# Fitting a minibinder to a strand edge and a helix on a GCN5-related acetyltransferase

An exposed β-strand edge offers backbone hydrogen bonds, while a helix beside it offers a mix of oily and charged side chains. A binder that spans both has to keep its backbone in register and make up for the water it strips from polar groups. That is the problem at this site on a GCN5-related N-acetyltransferase from Cyanophyceae.

The target sequence: MQIQFCDDPDKIDLATLQNLFNLCAFWAEGRSQDGLAIAIANSNPVITVWEGERLIGFSRATTDCVYRATIWDVVVHPEYRGIGLGSTLVETMLAHPRLCNVERVYLMTTYQQNFYKQIGFQENQTTTMVIYNHDFPQHHIATQELIINNQETI

The starting minibinder, 65 residues long: EVPGAEGRRDPATGHMEITVDPPNGRESAAAVVAMFYQLAPPDGSPGSRRAVRRRLERLERKAAR

Here is the predicted structure of the unmutated complex.
């Protein structure tokens, strides 16, 4: 089994990425291809994981390269879980030149705290603040169904 | 050379592709990060090189367990 880790977002087929999110990412179900394209264009690094031509993993980050970064949308295809690809993907993100010397790197997880602790993340001692956009454009959502999925893809 | 991994950097774009065969949990993470360290564009920042080396050393210790 050959697995490739690639940091070129131009290799991504948006329909394939959309299917990967719908399969395994409860926080990202129903995202439109147009929304994904904009999010990727504003993210660097973007790292993808492949078996041959099959996209099996993805993550992206936003960062000022000095003080703060956030890792977003860490997903691994369900058929490829349990072989360390999730940890390899996150470690590859953290080693990327744009992230490796940033003062603080954040992420959010509902269920995978122990996984990220093993990589070196710790629970944040402060809390986040959020404004919800109740008028978020529906064209960035591929479906209008609310789907409750309590699994994270790692 | 990093055992069990191959990498290349596209000279026009700077993008990298790193292949592991077969993937092996902690060893794959160490291998991929080692390839990033070897293939990354030249960077005059001592802090960035030290950060990646420290991460690699931690991964290698974990892989040895």
């Amino acid at each position: 089994m050959q697995i490739q880790f690639c940091d070129d977002p131009d290799k991504i087929d948006l329909a394939t990425l959309q299917n990967l999110f719908n399969l395994c990412a409860f926080w990202a179900e129903g995202r439109s291809q147009d929304g994904l394209a904009i999010a990727i264009a504003n993210s660097n690094p973007v790292i993808t994981v492949w078996e041959g031509e099959r996209l099996i993993g993805f993550s992206r980050a936003t960062t000022d390269c000095v003080y703060r970064a956030t890792i977003w949308d860490v997903v691994v295809h369900p058929e490829y879980r349990g072989i360390g690809l999730g940890s390899t993907l996150v470690e590859t993100m953290l080693a990327h030149p744009r992230l490796c010397n940033v003062e603080r790197v954040y992420l959010m997880t509902t269920y995978q705290q122990n996984f990220y602790k093993q990589i070196g993340f710790q629970e944040n001692q402060t809390t986040t603040m959020v404004i919800y956009n109740h008028d978020f454009p529906q064209h960035h959502i591929a479906t209008q169904e609310l789907i409750i999925n309590n699994q994270e893809t790692i | 050379e990093v055992p069990g991994a191959e990498g290349r950097r596209d000279p026009a774009t700077g993008h990298m592709e790193i292949t592991v065969d077969p993937p092996n949990g902690r060893e794959s993470a160490a291998a991929v990060v080692a390839m990033f360290y070897q293939l990354a564009p030249p960077d005059g920042s001592p802090g960035s090189r030290r950060a990646v080396r420290r991460r690699l050393e931690r991964l290698e210790r974990k892989a040895a367990r």

All structures and binding changes here are computational predictions, with nothing measured in the lab.

At the start, the binder's second strand pairs with the target's backbone at I3, F5 and D7, and its two helices lie against the target helix bearing T88, E91, T92 and A95. Each round makes one replacement in the reference, meaning the best design so far.

## Round 1: P23→R

Predicted affinity after P23→R stays about level with the reference. The binder's loop proline rests against target M1 and I3, whereas arginine only grazes M1. Binder V20, D21 and G25 also lose contacts, but neighboring P22 settles against target M1, I3 and I83, which may compensate. Proline stays.

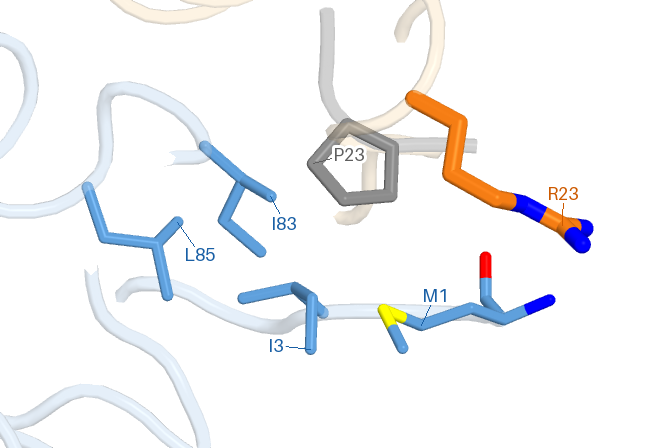
P23→R near target M1, I3, I83 and L85, with the old side chain in gray, the new one in orange and target residues in blue. Only one of the repeated predictions is pictured each time, with dashes for its possible hydrogen bonds; the discussion ignores those that don't recur across predictions.

## Round 2: R55→D

Putting R55→D into the binder should weaken binding. From the second helix, arginine forms a salt bridge with target E91 and lies against L94 and A95. With aspartate, the complex cannot be modelled reliably. A likely cause is that a short, negative side chain both loses the bridge and repels E91. Arginine is kept.

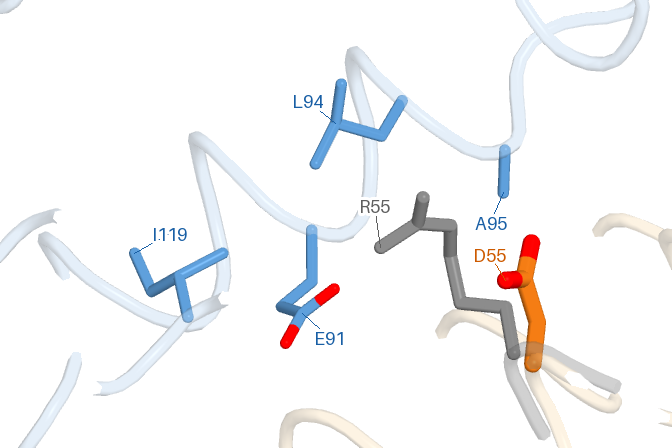
R55→D beside target E91, L94, A95 and I119.

## Round 3: F36→N

Judged against the reference, F36→N gives diminished predicted binding. Phenylalanine, on the binder's first helix, leans on target T92, and the asparagine variant has no dependable placement on the target. Asparagine may be too short to replace the ring's contact with one of its own. The replacement is dropped.

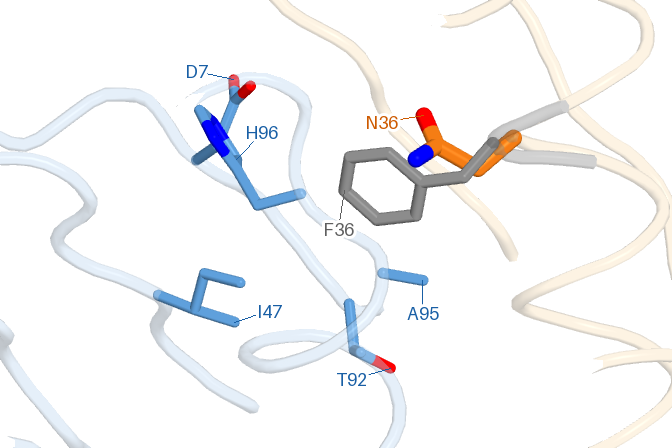
F36→N with target D7, I47, T92, A95 and H96.

## Round 4: V32→W

What V32→W produces is much weaker computed binding. Valine projects from the first helix into the space among target F5, T88 and T92. No trustworthy arrangement emerges for tryptophan, plausibly because its double ring is too large for that space. Valine remains.

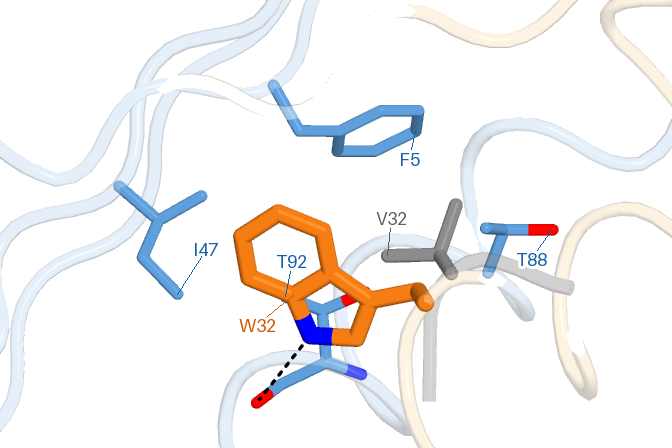
V32→W among target F5, I47, T88 and T92.

## Round 5: E27→I

E27→I looks set to help binding greatly, according to the prediction. The glutamate, in the loop before the binder's first helix, has no stable partner on the target. Isoleucine nestles among target I3, F5, I83, L85 and T88, and its backbone hydrogen-bonds to that of I83. Covering this largely hydrophobic patch with a branched hydrocarbon probably drives the gain.

Nearby contacts shift too. Binder P23 leaves target M1 and I3, and binder G25 gives up its bond to I83. Binder R26 gains a hydrogen bond to the backbone of target G82, and binder E17 gains one to target Q4. This design becomes the reference.

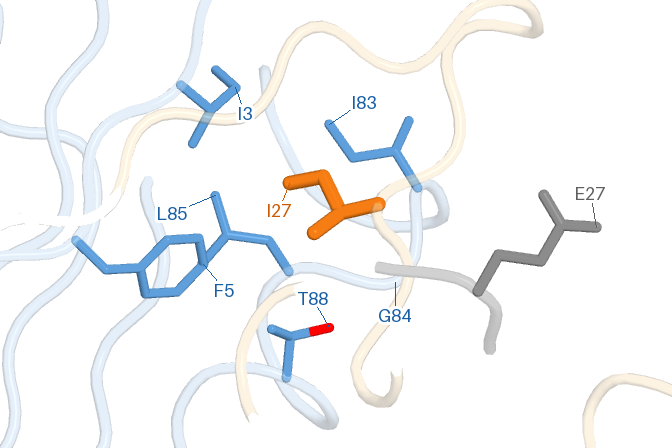
E27→I, with the old binder laid onto the new pose, among target I3, F5, I83, L85 and T88.

## Round 6: R26→P

For binding to this target, R26→P is predicted to be unfavorable. Proline in this loop touches target I83, but arginine's hydrogen bond to the G82 backbone is gone, as is the bond from binder E17 to target Q4. Proline cannot donate a hydrogen bond and restricts the backbone, and either could matter next to binder I27. The reference stands.

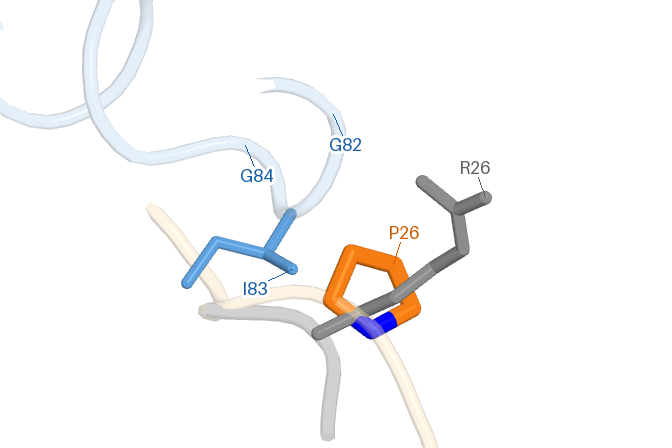
R26→P beside target G82, I83 and G84.

## Round 7: H15→Y

Computed affinity shows no real departure from the reference with H15→Y. Histidine, on the second strand, hydrogen-bonds to the side chain and backbone of target D7 and rests on D7 and D8. Tyrosine loses the bonds but extends the packing to target P9, apparently an even trade. Histidine stays.

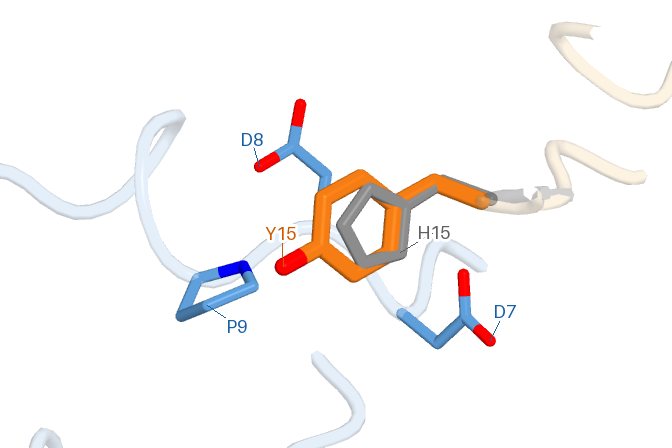
H15→Y next to target D7, D8 and P9.

## Round 8: E17→Q

Introducing E17→Q should leave binding about the same. This second-strand glutamate lies against target Q4, hydrogen-bonds to it and forms a salt bridge with target K11. Glutamine keeps only the hydrogen bond, which suggests that the charge pair contributes little. The replacement is not carried forward.

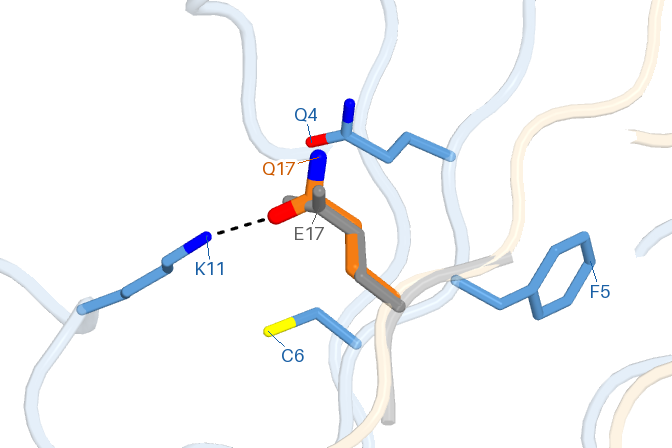
E17→Q alongside target Q4, F5, C6 and K11.

## Round 9: S48→A

Compared with the reference, S48→A confers improved predicted binding. Serine, on the second helix, only brushes target C100 and N101. Alanine sits against N101, and binder P42 now meets C100, although binder E17 loses its hydrogen bond to target Q4. Alanine favors helices and has no hydroxyl to desolvate, which may help this end of the binder settle. The new reference carries E27→I + S48→A.

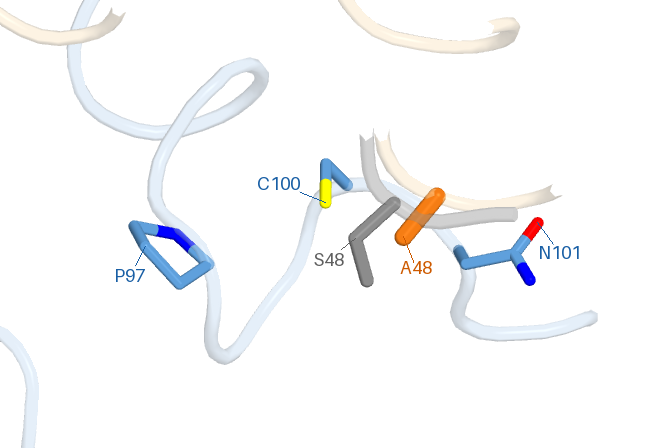
S48→A near target P97, C100 and N101.

## Round 10: H15→N

The modelled result of H15→N is essentially unaltered binding. Asparagine exchanges histidine's hydrogen bonds to target D7 for one to D8, and binder M16 also loses a bond to D7. Meanwhile, binder E17 picks up target C6 and K11, and binder P42 reaches target P97. These shifts seem to cancel or count for little, and the reference is unchanged.

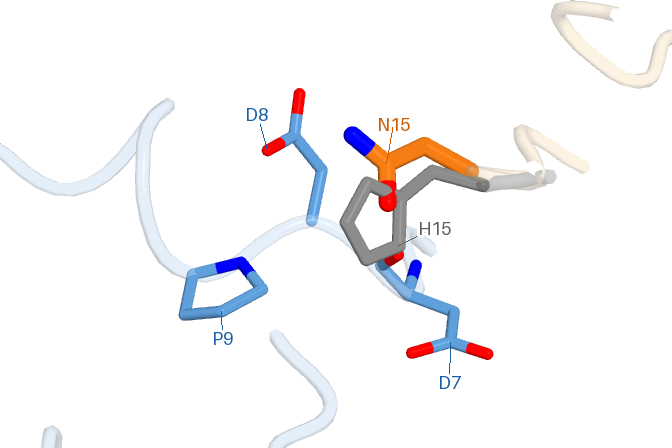
H15→N with target D7, D8 and P9.

## Round 11: R26→P

Tried with A48 now in place, R26→P seems to hurt predicted binding. Both arginine and proline touch target I83 here, but only arginine hydrogen-bonds to the backbone of G82. No other contact changes, which strengthens the case that the cost lies in this loop, through the missing bond or proline's rigidity. Arginine stays.

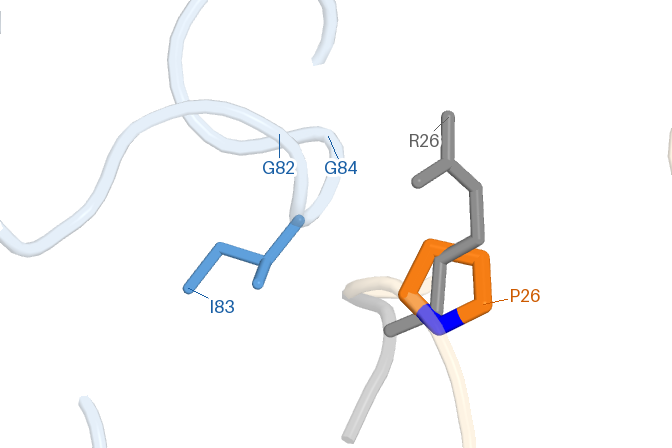
R26→P against target G82, I83 and G84.

## Round 12: V32→Y

The forecast for V32→Y is strongly unfavorable. Tyrosine keeps valine's contacts with target F5 and T88 and also touches T92. Elsewhere, binder E17 and F36 gain contacts, while binder T19, D21 and P42 lose theirs with target Q4, M1 and C100, respectively. Together with the tryptophan result, this suggests that a large ring wedges the surfaces out of alignment. Valine is retained.

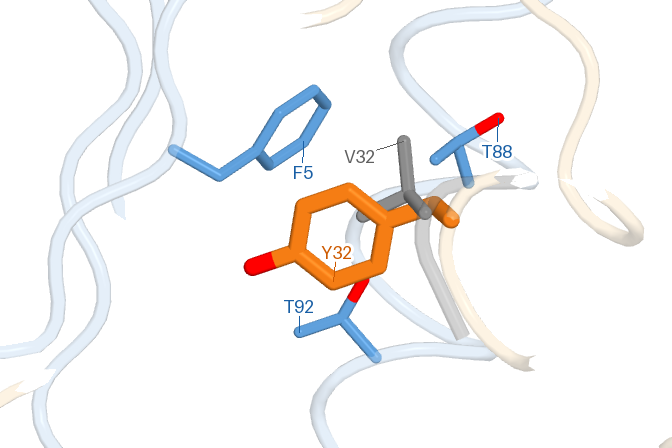
V32→Y among target F5, T88 and T92.

## Round 13: H15→S

Expected affinity with H15→S is on a par with the reference. Serine touches target D8 and gives up all of histidine's contacts with D7. Since tyrosine, asparagine and serine fare alike, this strand position probably depends little on its side chain. Histidine remains.

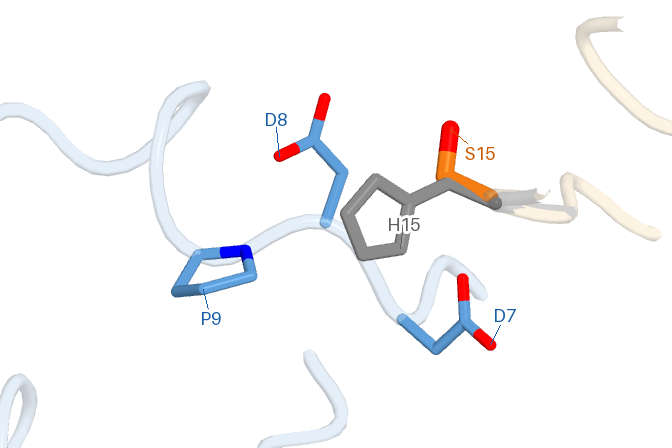
H15→S beside target D7, D8 and P9.

## Round 14: I27→H

Adding I27→H is expected to make binding far weaker. Histidine contacts target G84, L85 and T88 and hydrogen-bonds to T88, but it loses isoleucine's hold on I3, F5 and I83, including the backbone bond. Binder A29 and V33 also slip off target E91 and A95. A new polar bond appears to be poor payment for leaving the hydrophobic patch uncovered. Isoleucine stays.

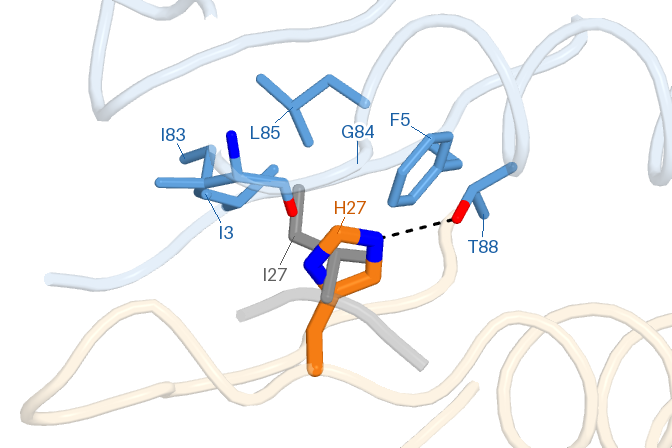
I27→H among target I3, F5, I83, G84, L85 and T88.

## Round 15: A29→H

Set against the reference, A29→H gives sharply diminished computed binding. Alanine, on the first helix, fits against target T88 and E91 while its backbone hydrogen-bonds to T88. Histidine retains only the packing with T88. Binder I27 and F36 gain contacts, but V33 and V52 part from target A95, and V52 from target C100. The larger side chain probably keeps the helices from seating closely. Alanine is kept.

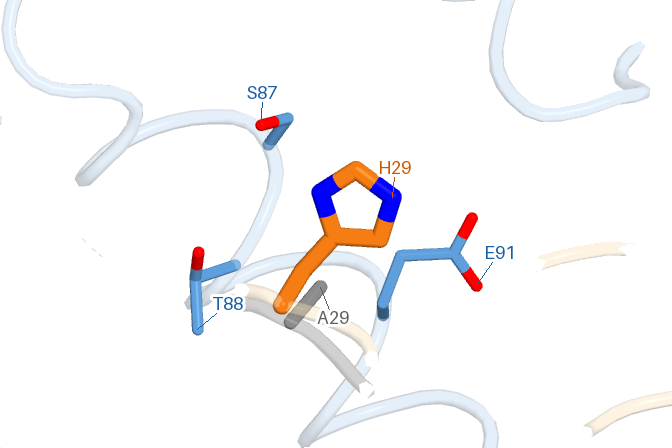
A29→H facing target S87, T88 and E91.

## Round 16: F36→Q

What F36→Q yields is tighter predicted binding. In the reference, phenylalanine rests on target D7 and T92. Glutamine instead hydrogen-bonds to the backbone of T92 and A95 and lies against H96. Binder T19 and V52 lose contact with target Q4 and A95, respectively.

Backbone carbonyls near the end of a helix often have room for another donor, and glutamine's amide seems to reach them. Asparagine, one methylene shorter, may fall short, though it was tried in an earlier reference. F36→Q is carried forward.

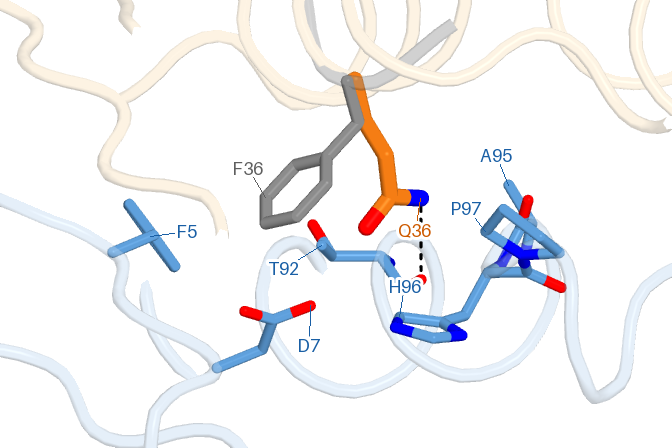
F36→Q with target D7, T92, A95, H96 and P97.

## Round 17: I27→E

I27→E appears to hurt binding in the prediction. Back at this loop position, glutamate finds no lasting contact. The packing with target I3, F5, I83, L85 and T88 disappears along with the backbone bond to I83, and the only gain is binder E17 touching target C6. A carboxylate is costly to bury, so it presumably stays in water. Isoleucine is retained.

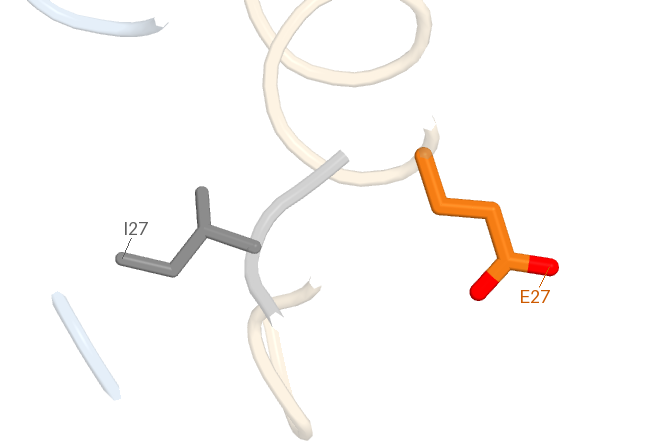
I27→E, with the old binder laid onto the new pose and no target residue close enough to be drawn.

## E27→I + S48→A + F36→Q

The best design of the series carries E27→I + S48→A + F36→Q. It is predicted to bind far better than the start, and its interface is modelled with confidence.

Its sequence: EVPGAEGRRDPATGHMEITVDPPNGRISAAAVVAMQYQLAPPDGSPGARRAVRRRLERLERKAAR

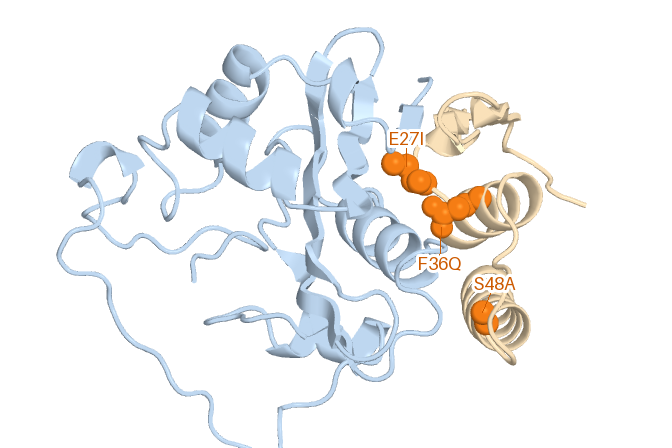
The whole final complex, with the target in pale blue, the binder in pale orange and the side chains from E27→I + S48→A + F36→Q as orange spheres.

## What this target wants from a binder

The predictions favor a paired strand with a hydrophobic anchor beside it. Binder M16, I18 and V20 bond through their backbones to target D7, F5 and I3. Isoleucine at binder position 27, the source of the largest gain, covers the patch around target I3, F5, I83 and L85.

Along the binder's helices, they favor compact side chains where the surfaces meet closely: alanine at 29 and 48, and valine at 32. The polar residues that seem to count have the length to reach a specific partner. Binder Q36 meets the backbone of target T92 and A95, binder R55 pairs with target E91, and binder R26 bonds to target G82 in earlier models, though not in the final one. Binder positions 15, 17 and 23 tolerate the replacements tried.

The choices to avoid in the binder, on these predictions, are glutamate or histidine at 27, bulky rings at 29 or 32, proline at 26, aspartate at 55 and the shorter amide, asparagine, at 36.